Q: The target is a bacterial N-acetyltransferase domain-containing protein.

Target sequence: MIILDTARLRLRTIDTDDAKFYFELVNDPTWLQFIGDKGIRSVEQARAAIIEGPMAMQQRHGHSLYVMERKEDGRALGMCGLIRRDFLPDVDIGYAIRPEHFGRGYTYEAAQAVLELARGPLGIGRVLGITDPGNANSIRLLHKLGLRFQEIKLLPPGERMTNIYAIDFST

Starting minibinder: RTENLLFFLEIPVPGSDSEDDDILVDGYYKPDGTIYVHVDIPSGWLVVIRNPDGTLEEFAKGLSDEELAELERIAEEVIEYFLNQ

Structure prediction before any mutation:
């Protein structure tokens, strides 16, 4: 289901047909370095993870991670969306892009649209951004999106030292 | 104060064309008196928290002793900047 259009991207819900794409994405070196190892070792495990994770989140909360699909060629570049985590007080914006697509502004373009979705149609007043302290690219992106540093703390899973950023839409 | 004070600076590294090599300095002075400073370089990062009572907490990863000392100097400068506002 298409959720958002941008100049170059279509953001759509993920489904089990994306299992190969999801498997590759969560095993990219940058994902493993900065997000962590989800333990997904096969396309069949990726299919199950799609059902239990982003599909279930969409059903439960009305938002989730979406596939960033390039309009020009239909290629899945990465994912971007809004995540509800039990250990955070507000939803967080999440994003990951395949390394071959870095440096072209795709993630910023998608994330801007996701923030507008949160502020407007979803009526969400505050959005967090969490990132590894060493992920300078993500930190620059969060600042560019208007999120500002709040604190550093240990977060599950794996108790990773994590920077927390936020933007408030209400004033 | 009812608002936070912010400091954000990207410092290009001489001889590098990549923004990935920039020194990132991110500071945040909360209304309750807490100061956070994050300094990030390609090899690692430092976070310093100055509590309202003046005590310091420090978190770091990936830094050599020389890199840590340099980033600590940067964090001290940001803290002094905030305290002199």
């Amino acid at each position: 289901m298409i959720i958002l259009d941008t100049a170059r991207l279509r953001l759509r819900t993920i489904d089990t047909d994306d299992a190969k794409f999801y498997f590759e994405l969560v095993n990219d070196p940058t994902w493993l370095q900065f997000i962590g190892d989800k333990g997904i070792r096969s396309v069949e495990q990726a299919r199950a993870a799609i059902i239990e994770g982003p599909m279930a989140m969409q059903q439960r909360h009305g938002h989730s991670l979406y596939v960033m699909e390039r309009k020009e060629d239909g290629r899945a570049l990465g994912m971007c969306g809004l995540i509800r985590r039990d250990f955070l007080p507000d939803v967080d914006i999440g994003y990951a892009i395949r390394p071959e697509h870095f440096g072209r502004g795709y993630t910023y373009e998608a994330a801007q649209a996701v923030l507008e979705l949160a502020r407007g149609p979803l009526g969400i007043g505050r959005v967090l951004g969490i990132t590894d302290p060493g992920n300078a690219n993500s930190i620059r992106l969060l600042h560019k999106l208007g999120l500002r540093f709040q604190e550093i703390k240990l977060l599950p899973p794996g108790e990773r030292m994590t920077n927390i950023y936020a933007i408030d839409f209400s004033t | 104060r009812t608002e936070n004070l912010l400091f954000f600076l990207e410092i290009p590294v001489p001889g590098s064309d990549s923004e990935d090599d920039d020194i990132l300095v991110d500071g945040y002075y909360k209304p309750d008196g807490t100061i956070y400073v994050h300094v990030d370089i390609p090899s690692g990062w430092l976070v310093v928290i100055r509590n309202p009572d003046g005590t310091l907490e420090e978190f770091a990863k990936g830094l050599s002793d020389e890199e840590l000392a340099e980033l600590e100097r940067i964090a001290e400068e940001v803290i002094e900047y905030f305290l002199n506002q």

A: All structures and outcomes here are computed rather than measured, with each edit's effect inferred from a predicted complex.

Q: What does Asp20Met do to the binder?

A: Predicted affinity stays about the same, so the starting sequence remains the working design. The start has no reliable placement on the target, and in the variant this loop methionine finds no lasting partner there.

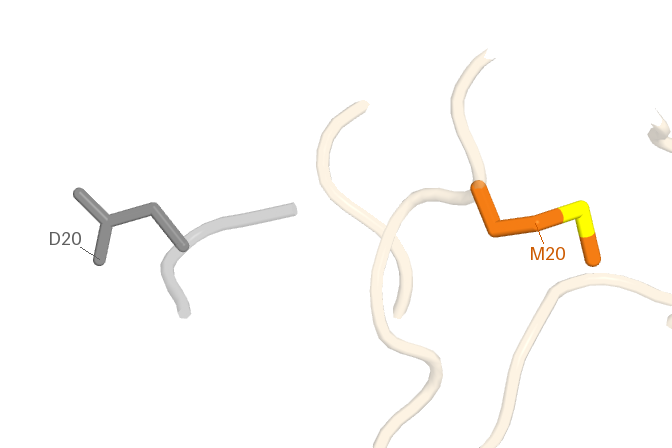
Asp20Met, with the old binder overlaid on the new pose, the old side chain gray and the new one orange; target residues, blue in close-ups, are too distant to appear. In every panel, a dashed line is a polar contact in that particular model; some don't hold up in repeat predictions, and the text doesn't count them.

Q: How about Phe8Trp, Leu24Phe and Phe59Val together?

A: That variant ranks lower and is set aside. It enlarges side chains on the binder's first and second strands and shrinks one on the fifth. Neither version docks convincingly, so contacts cannot explain the decline.

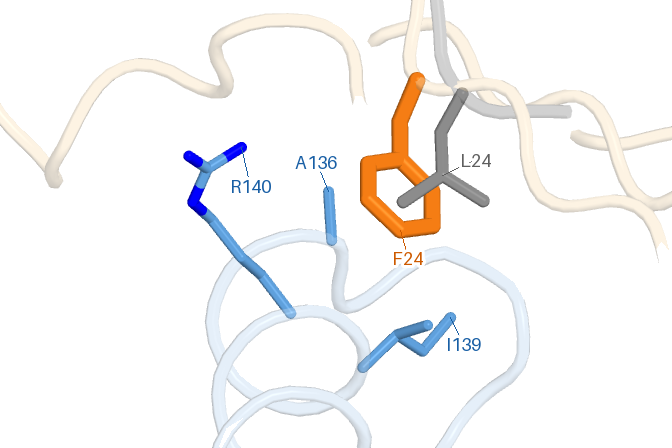
Leu24Phe beside target residues Ala136, Ile139 and Arg140.

Q: And His38Asp, on the third strand?

A: It is predicted to bind more weakly, so the histidine stays. The edit trades a ring for a short, negatively charged side chain, but without a dependable pose for either design, the cause is unclear.

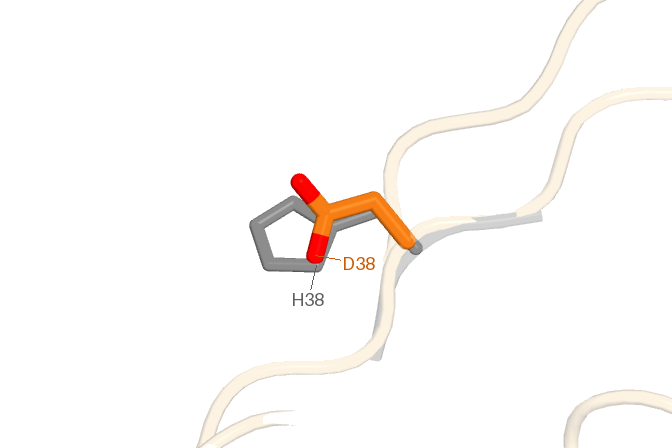
His38Asp, with the old binder overlaid on the new pose and no target residue near enough to show.

Q: What happens with Leu6Tyr, on the first strand?

A: Predicted affinity increases, and this becomes the working design. The binder now takes up a well-defined position, with its Tyr6 lying against the target's His143 and Arg148 and hydrogen bonding to that arginine. Tyrosine offers a flat ring and a hydroxyl, both missing from leucine, which plausibly suit these polar neighbors.

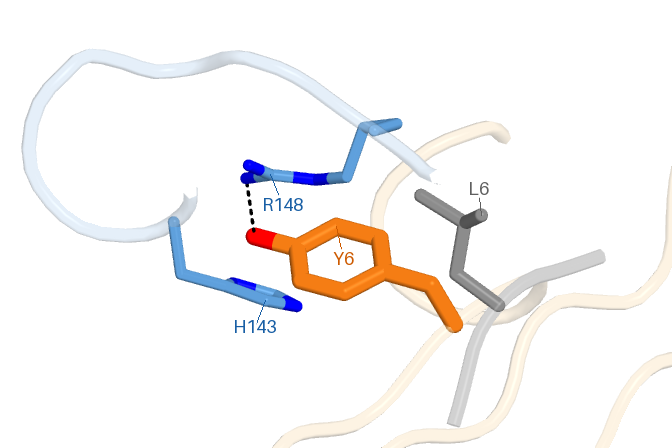
Leu6Tyr with target residues His143 and Arg148.

Q: What comes of combining Lys30Phe, His38Trp and Trp45His?

A: The variant ranks far lower and is dropped. It no longer has a reliable pose. In the working design, binder Lys30 hydrogen bonds to the backbone of target Gln150, and binder His38 to the target's Pro133 backbone and Asn163. Binder Trp45, on the fourth strand, covers the target's Pro133, Gly134, Ile152 and Met161.

Phenylalanine cannot make lysine's bond, tryptophan may crowd position 38, and histidine offers less surface at 45. Any of these could contribute.

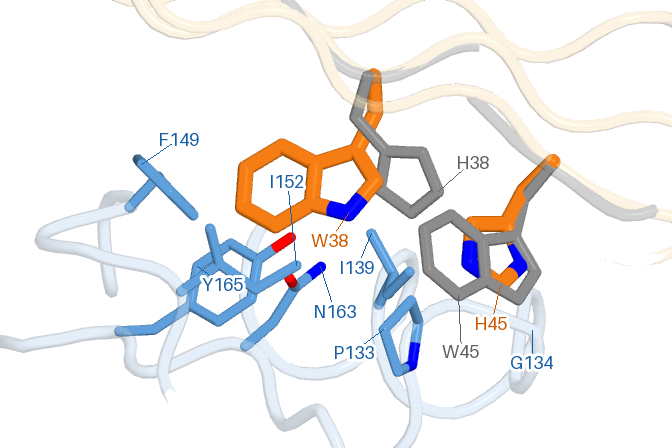
His38Trp and Trp45His overlaid on the earlier pose, near target residues including Pro133, Gly134, Ile152 and Asn163.

Q: How does Asp40Leu fare?

A: It is predicted to bind much more tightly and is carried forward. The aspartate, on the binder's third strand, only grazes the target's Pro133, Gly134 and Ala136, whereas leucine settles against Gly134 and Ala136. This patch offers no positive charge to compensate a buried carboxylate, so a nonpolar side chain probably fits better.

Other contacts shift too. Binder Asp26 gains packing against the target's Phe149 and Tyr165, for example, while binder Leu24 loses touch with target Ile139.

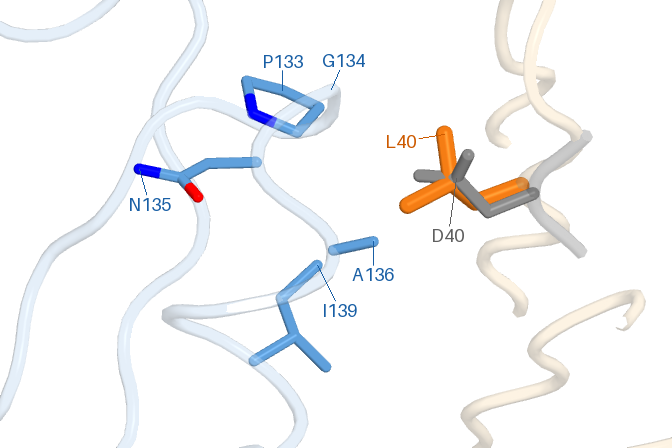
Asp40Leu with target residues Pro133, Gly134, Asn135, Ala136 and Ile139.

Q: What about Glu19Asp, in a loop?

A: The ranking hardly moves, and Glu19 stays. Either residue hydrogen bonds to target Arg140 through the binder's backbone, which would explain why shortening the side chain matters so little.

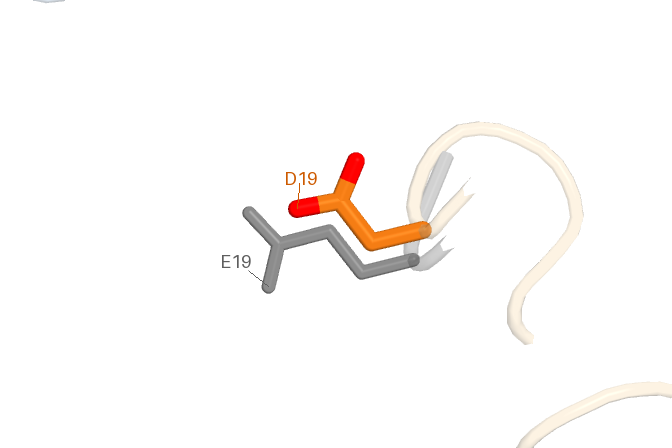
Glu19Asp, with no target residue close enough to be drawn.

Q: And Val47Tyr, on the fourth strand?

A: This edit is expected to enhance affinity, and it joins the working design. Valine touches only Ile152 of the target. Tyrosine keeps that contact, reaches target Phe149 and hydrogen bonds to the Ile152 backbone. The gain likely comes from covering more of this hydrophobic strand surface while satisfying a backbone polar group. Binder Tyr36, meanwhile, gives up its contacts with the same two residues.

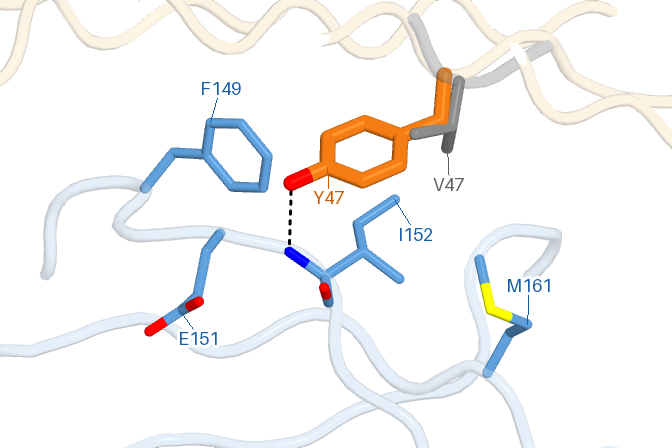
Val47Tyr among target residues Phe149, Glu151, Ile152 and Met161.

Q: What is the effect of Tyr28Ala?

A: Predicted affinity is essentially unchanged, so the working design keeps Tyr28. Alanine at this second-strand position still meets the target's Phe149 and Gln150, suggesting that the ring is dispensable. Binder Tyr6 also picks up contacts with both, which may offset packing lost elsewhere.

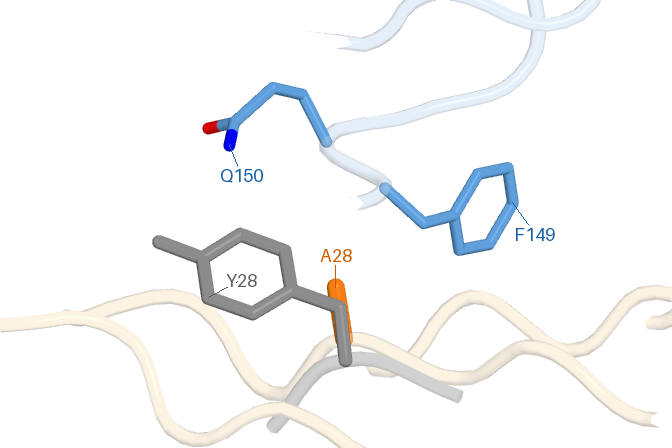
Tyr28Ala with target residues Phe149 and Gln150.

Q: Suppose Phe8Ala, Glu10Ala and Phe59Pro come together?

A: Predicted affinity decreases sharply, no trustworthy pose remains, and the edits are discarded. On the binder's first strand, the alanines remove a ring that rests on target His143 and a salt bridge to target Arg140. Proline replaces the binder's Phe59, which touches target Met161, and may also distort the fifth strand because it lacks a backbone amide hydrogen. These effects cannot be separated here.

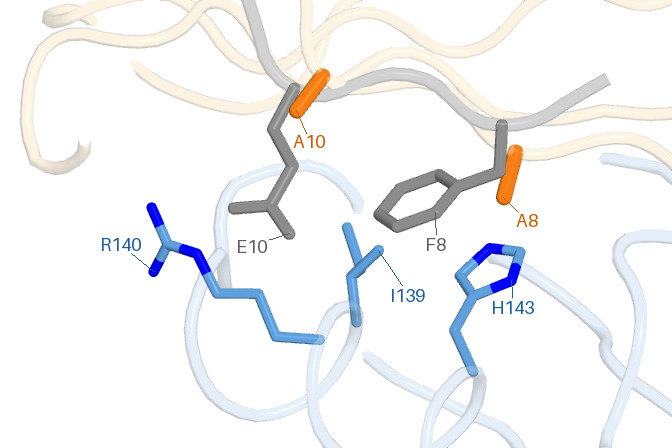
Phe8Ala and Glu10Ala overlaid on the earlier pose, with target residues Ile139, Arg140 and His143.

Q: What does Phe8Met do by itself?

A: The variant is predicted to bind far more weakly, so Phe8 is retained. Methionine still touches target His143, but the binder's nearby Glu10 loses both its packing and its salt bridge with target Arg140. A rigid ring of phenylalanine's size may hold this strand in place better than a flexible chain does. Keeping a contact evidently need not preserve its contribution.

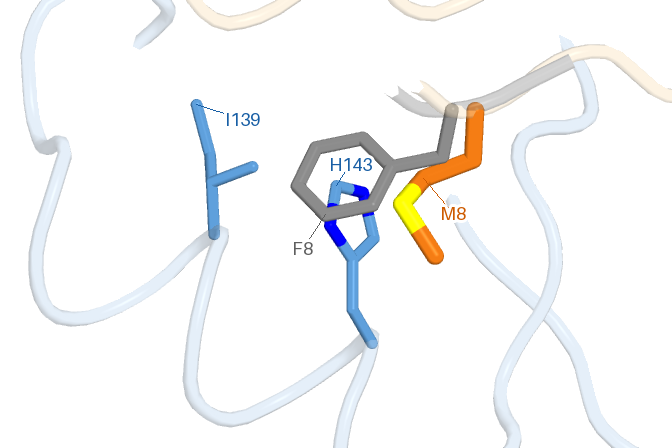
Phe8Met beside target residues Ile139 and His143.

Q: Where does a variant with Glu10Asp, Gly27Val and His38Met land?

A: It ranks much lower, and none of its edits is kept. Binder Asp10 preserves the salt bridge to target Arg140 but loses glutamate's packing. Binder Gly27, on the second strand, brushes target Phe149, while valine makes no consistent contact.

Binder Met38 still touches target Pro133 but forfeits histidine's hydrogen bonds and its packing against the target's Phe149 and Ile152. Losing those polar anchors is a plausible cause, though the other edits may share the blame.

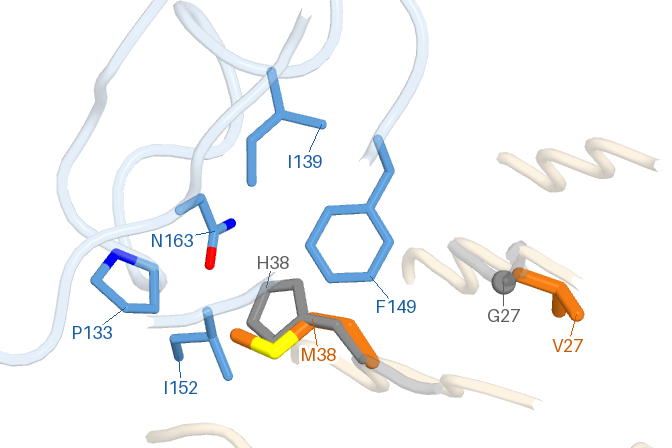
His38Met and Gly27Val with target residues including Pro133, Phe149, Ile152 and Asn163.

Q: How about Tyr47Arg?

A: It is expected to reduce affinity, so tyrosine stays. Arginine reaches target Ile152 but loses the hydrogen bond to its backbone and the contact with target Phe149. Valine lacks those same interactions, which suggests that the ring and hydroxyl matter more here than length alone.

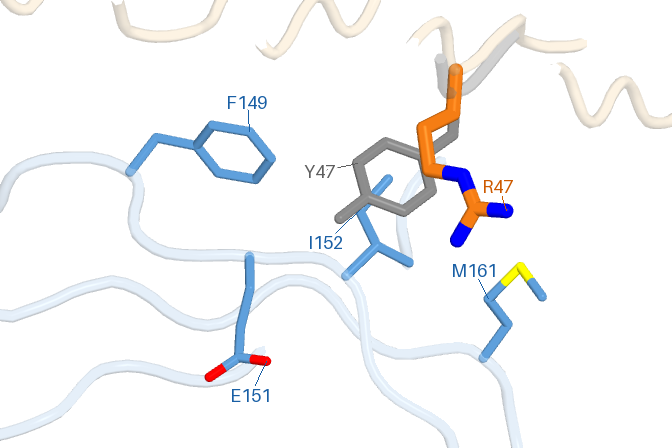
Tyr47Arg among target residues Phe149, Glu151, Ile152 and Met161.

Q: What follows from Phe8Tyr, Tyr36Lys and His38Gln?

A: Predicted binding is about level, leaving the working design as it is. Binder Tyr8 keeps a ring against target His143, and Lys36, on the binder's third strand, adds a salt bridge to target Glu151, which tyrosine only touches. Binder Gln38 loses target Pro133 but hydrogen bonds to the target's Asn163 and Tyr165.

Glutamine may be a workable polar substitute for histidine, although gains and losses among these edits could also be cancelling out.

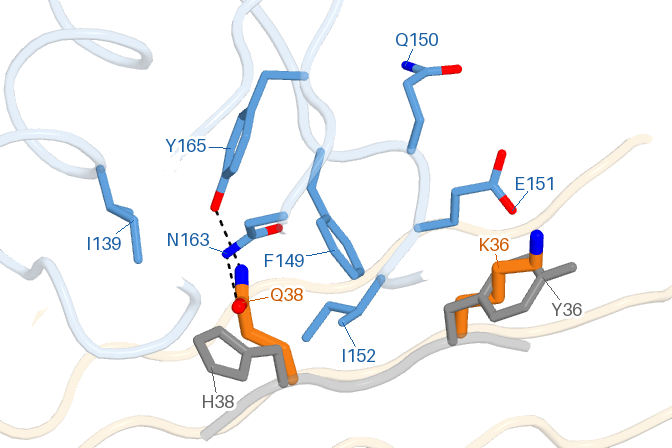
His38Gln and Tyr36Lys with target residues including Phe149, Glu151, Asn163 and Tyr165.

Q: And Asp26Val, on the second strand?

A: Predicted affinity decreases, and the edit is not adopted. Binder Asp26 hydrogen bonds to the target's His143 and Tyr165 while nestling against both and Phe149. Valine retains only the Phe149 contact, and binder Tyr47 also loses its bond to the target backbone. Unlike the aspartate once at position 40, this one has polar partners, probably the reason a hydrophobic replacement is costly.

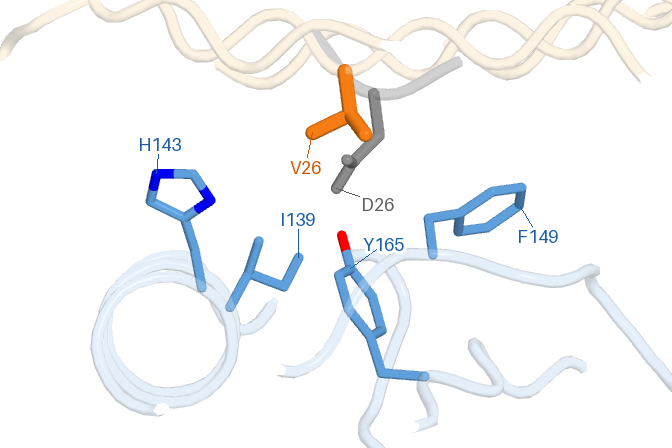
Asp26Val with target residues Ile139, His143, Phe149 and Tyr165.

Q: What about Leu24Glu, Asp26Pro and Tyr36Pro as a set?

A: They are expected to reduce affinity greatly and are left behind. The variant has no convincing placement on the target. Glutamate puts a charge where binder Leu24 lies against Ala136, Ile139 and Arg140 of the target's helix. The prolines remove the hydrogen-bonding side chain of binder Asp26 and the ring that meets target Glu151, and they could disrupt two strands. No one edit can be singled out.

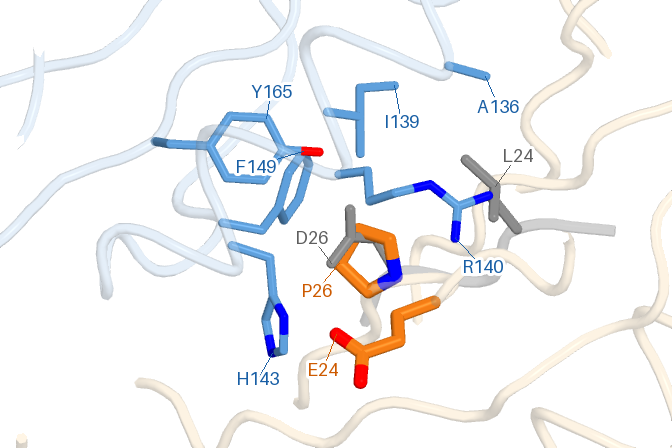
Asp26Pro and Leu24Glu overlaid on the earlier pose, with target residues including Ala136, Ile139, His143 and Tyr165.

Q: How do Phe8Tyr, Tyr28Ala and Tyr36Ala do together?

A: This variant is predicted to bind more tightly and becomes the working design. Binder Tyr8 stays on target His143, and binder Ala28 on the target's Phe149 and Gln150. Binder Ala36 merely skims those two residues and gives up tyrosine's contact with target Glu151. Elsewhere, binder Lys30 forms a salt bridge with that glutamate, and the binder's Asn4 and Tyr6 hydrogen bond to target Gln150.

Removing bulky rings may let these polar groups approach. Tyr28Ala alone makes little difference, but neither of the other edits is tested separately, so the credit belongs to the combination.

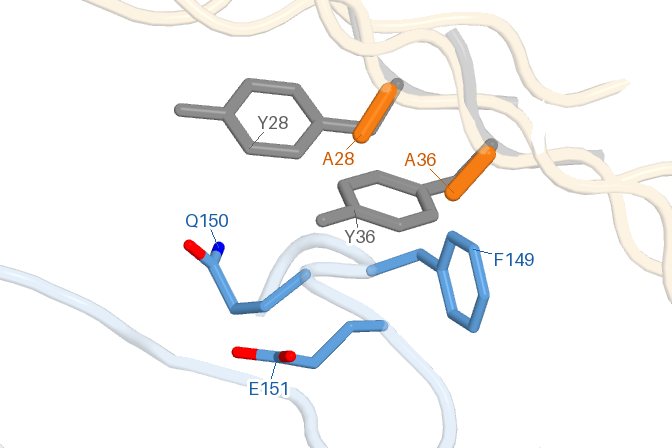
Tyr28Ala and Tyr36Ala with target residues Phe149, Gln150 and Glu151.

Q: Which design ranks highest overall?

A: This last working design, which ranks far above the start and has a confidently predicted interface. It carries Leu6Tyr, Phe8Tyr, Tyr28Ala, Tyr36Ala, Asp40Leu and Val47Tyr.

Final sequence: RTENLYFYLEIPVPGSDSEDDDILVDGAYKPDGTIAVHVLIPSGWLYVIRNPDGTLEEFAKGLSDEELAELERIAEEVIEYFLNQ

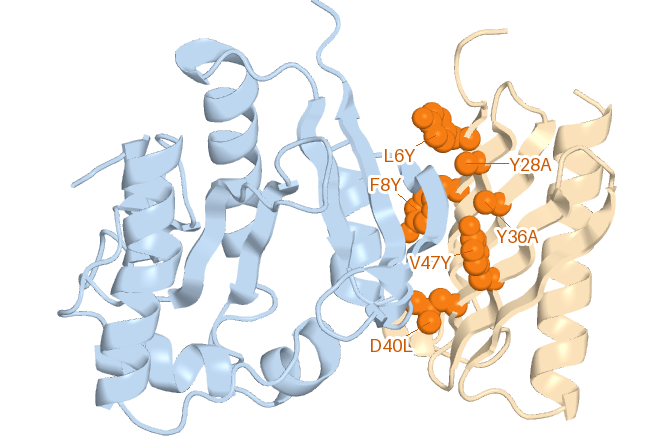
The whole final complex, with the target pale blue, the binder pale orange and side chains that differ from the start as orange spheres.

Q: What does this target want from a binder?

A: The predictions favor a sheet that combines nonpolar packing with well-placed hydrogen bonds. Single edits support leucine at binder position 40 against the target's Gly134 and Ala136, tyrosine at 47 on target Ile152, and tyrosine at 6 near the target's Arg148 to Gln150. They also support aspartate at 26, bonding to the target's His143 and Tyr165, and phenylalanine over methionine at 8, where tyrosine appears acceptable too.

With less certainty, combined edits favor histidine or perhaps glutamine at binder position 38, glutamate at 10 facing target Arg140, leucine at 24 on the target helix, and lysine at 30 near target Glu151. The same goes for large aromatics at binder positions 45 and 59 around target Met161, while 28 and 36 can be small.

The predictions argue against aspartate at binder positions 38 and 40, arginine at 47 and valine at 26. Prolines in the strands also look risky, since both variants containing them rank far lower.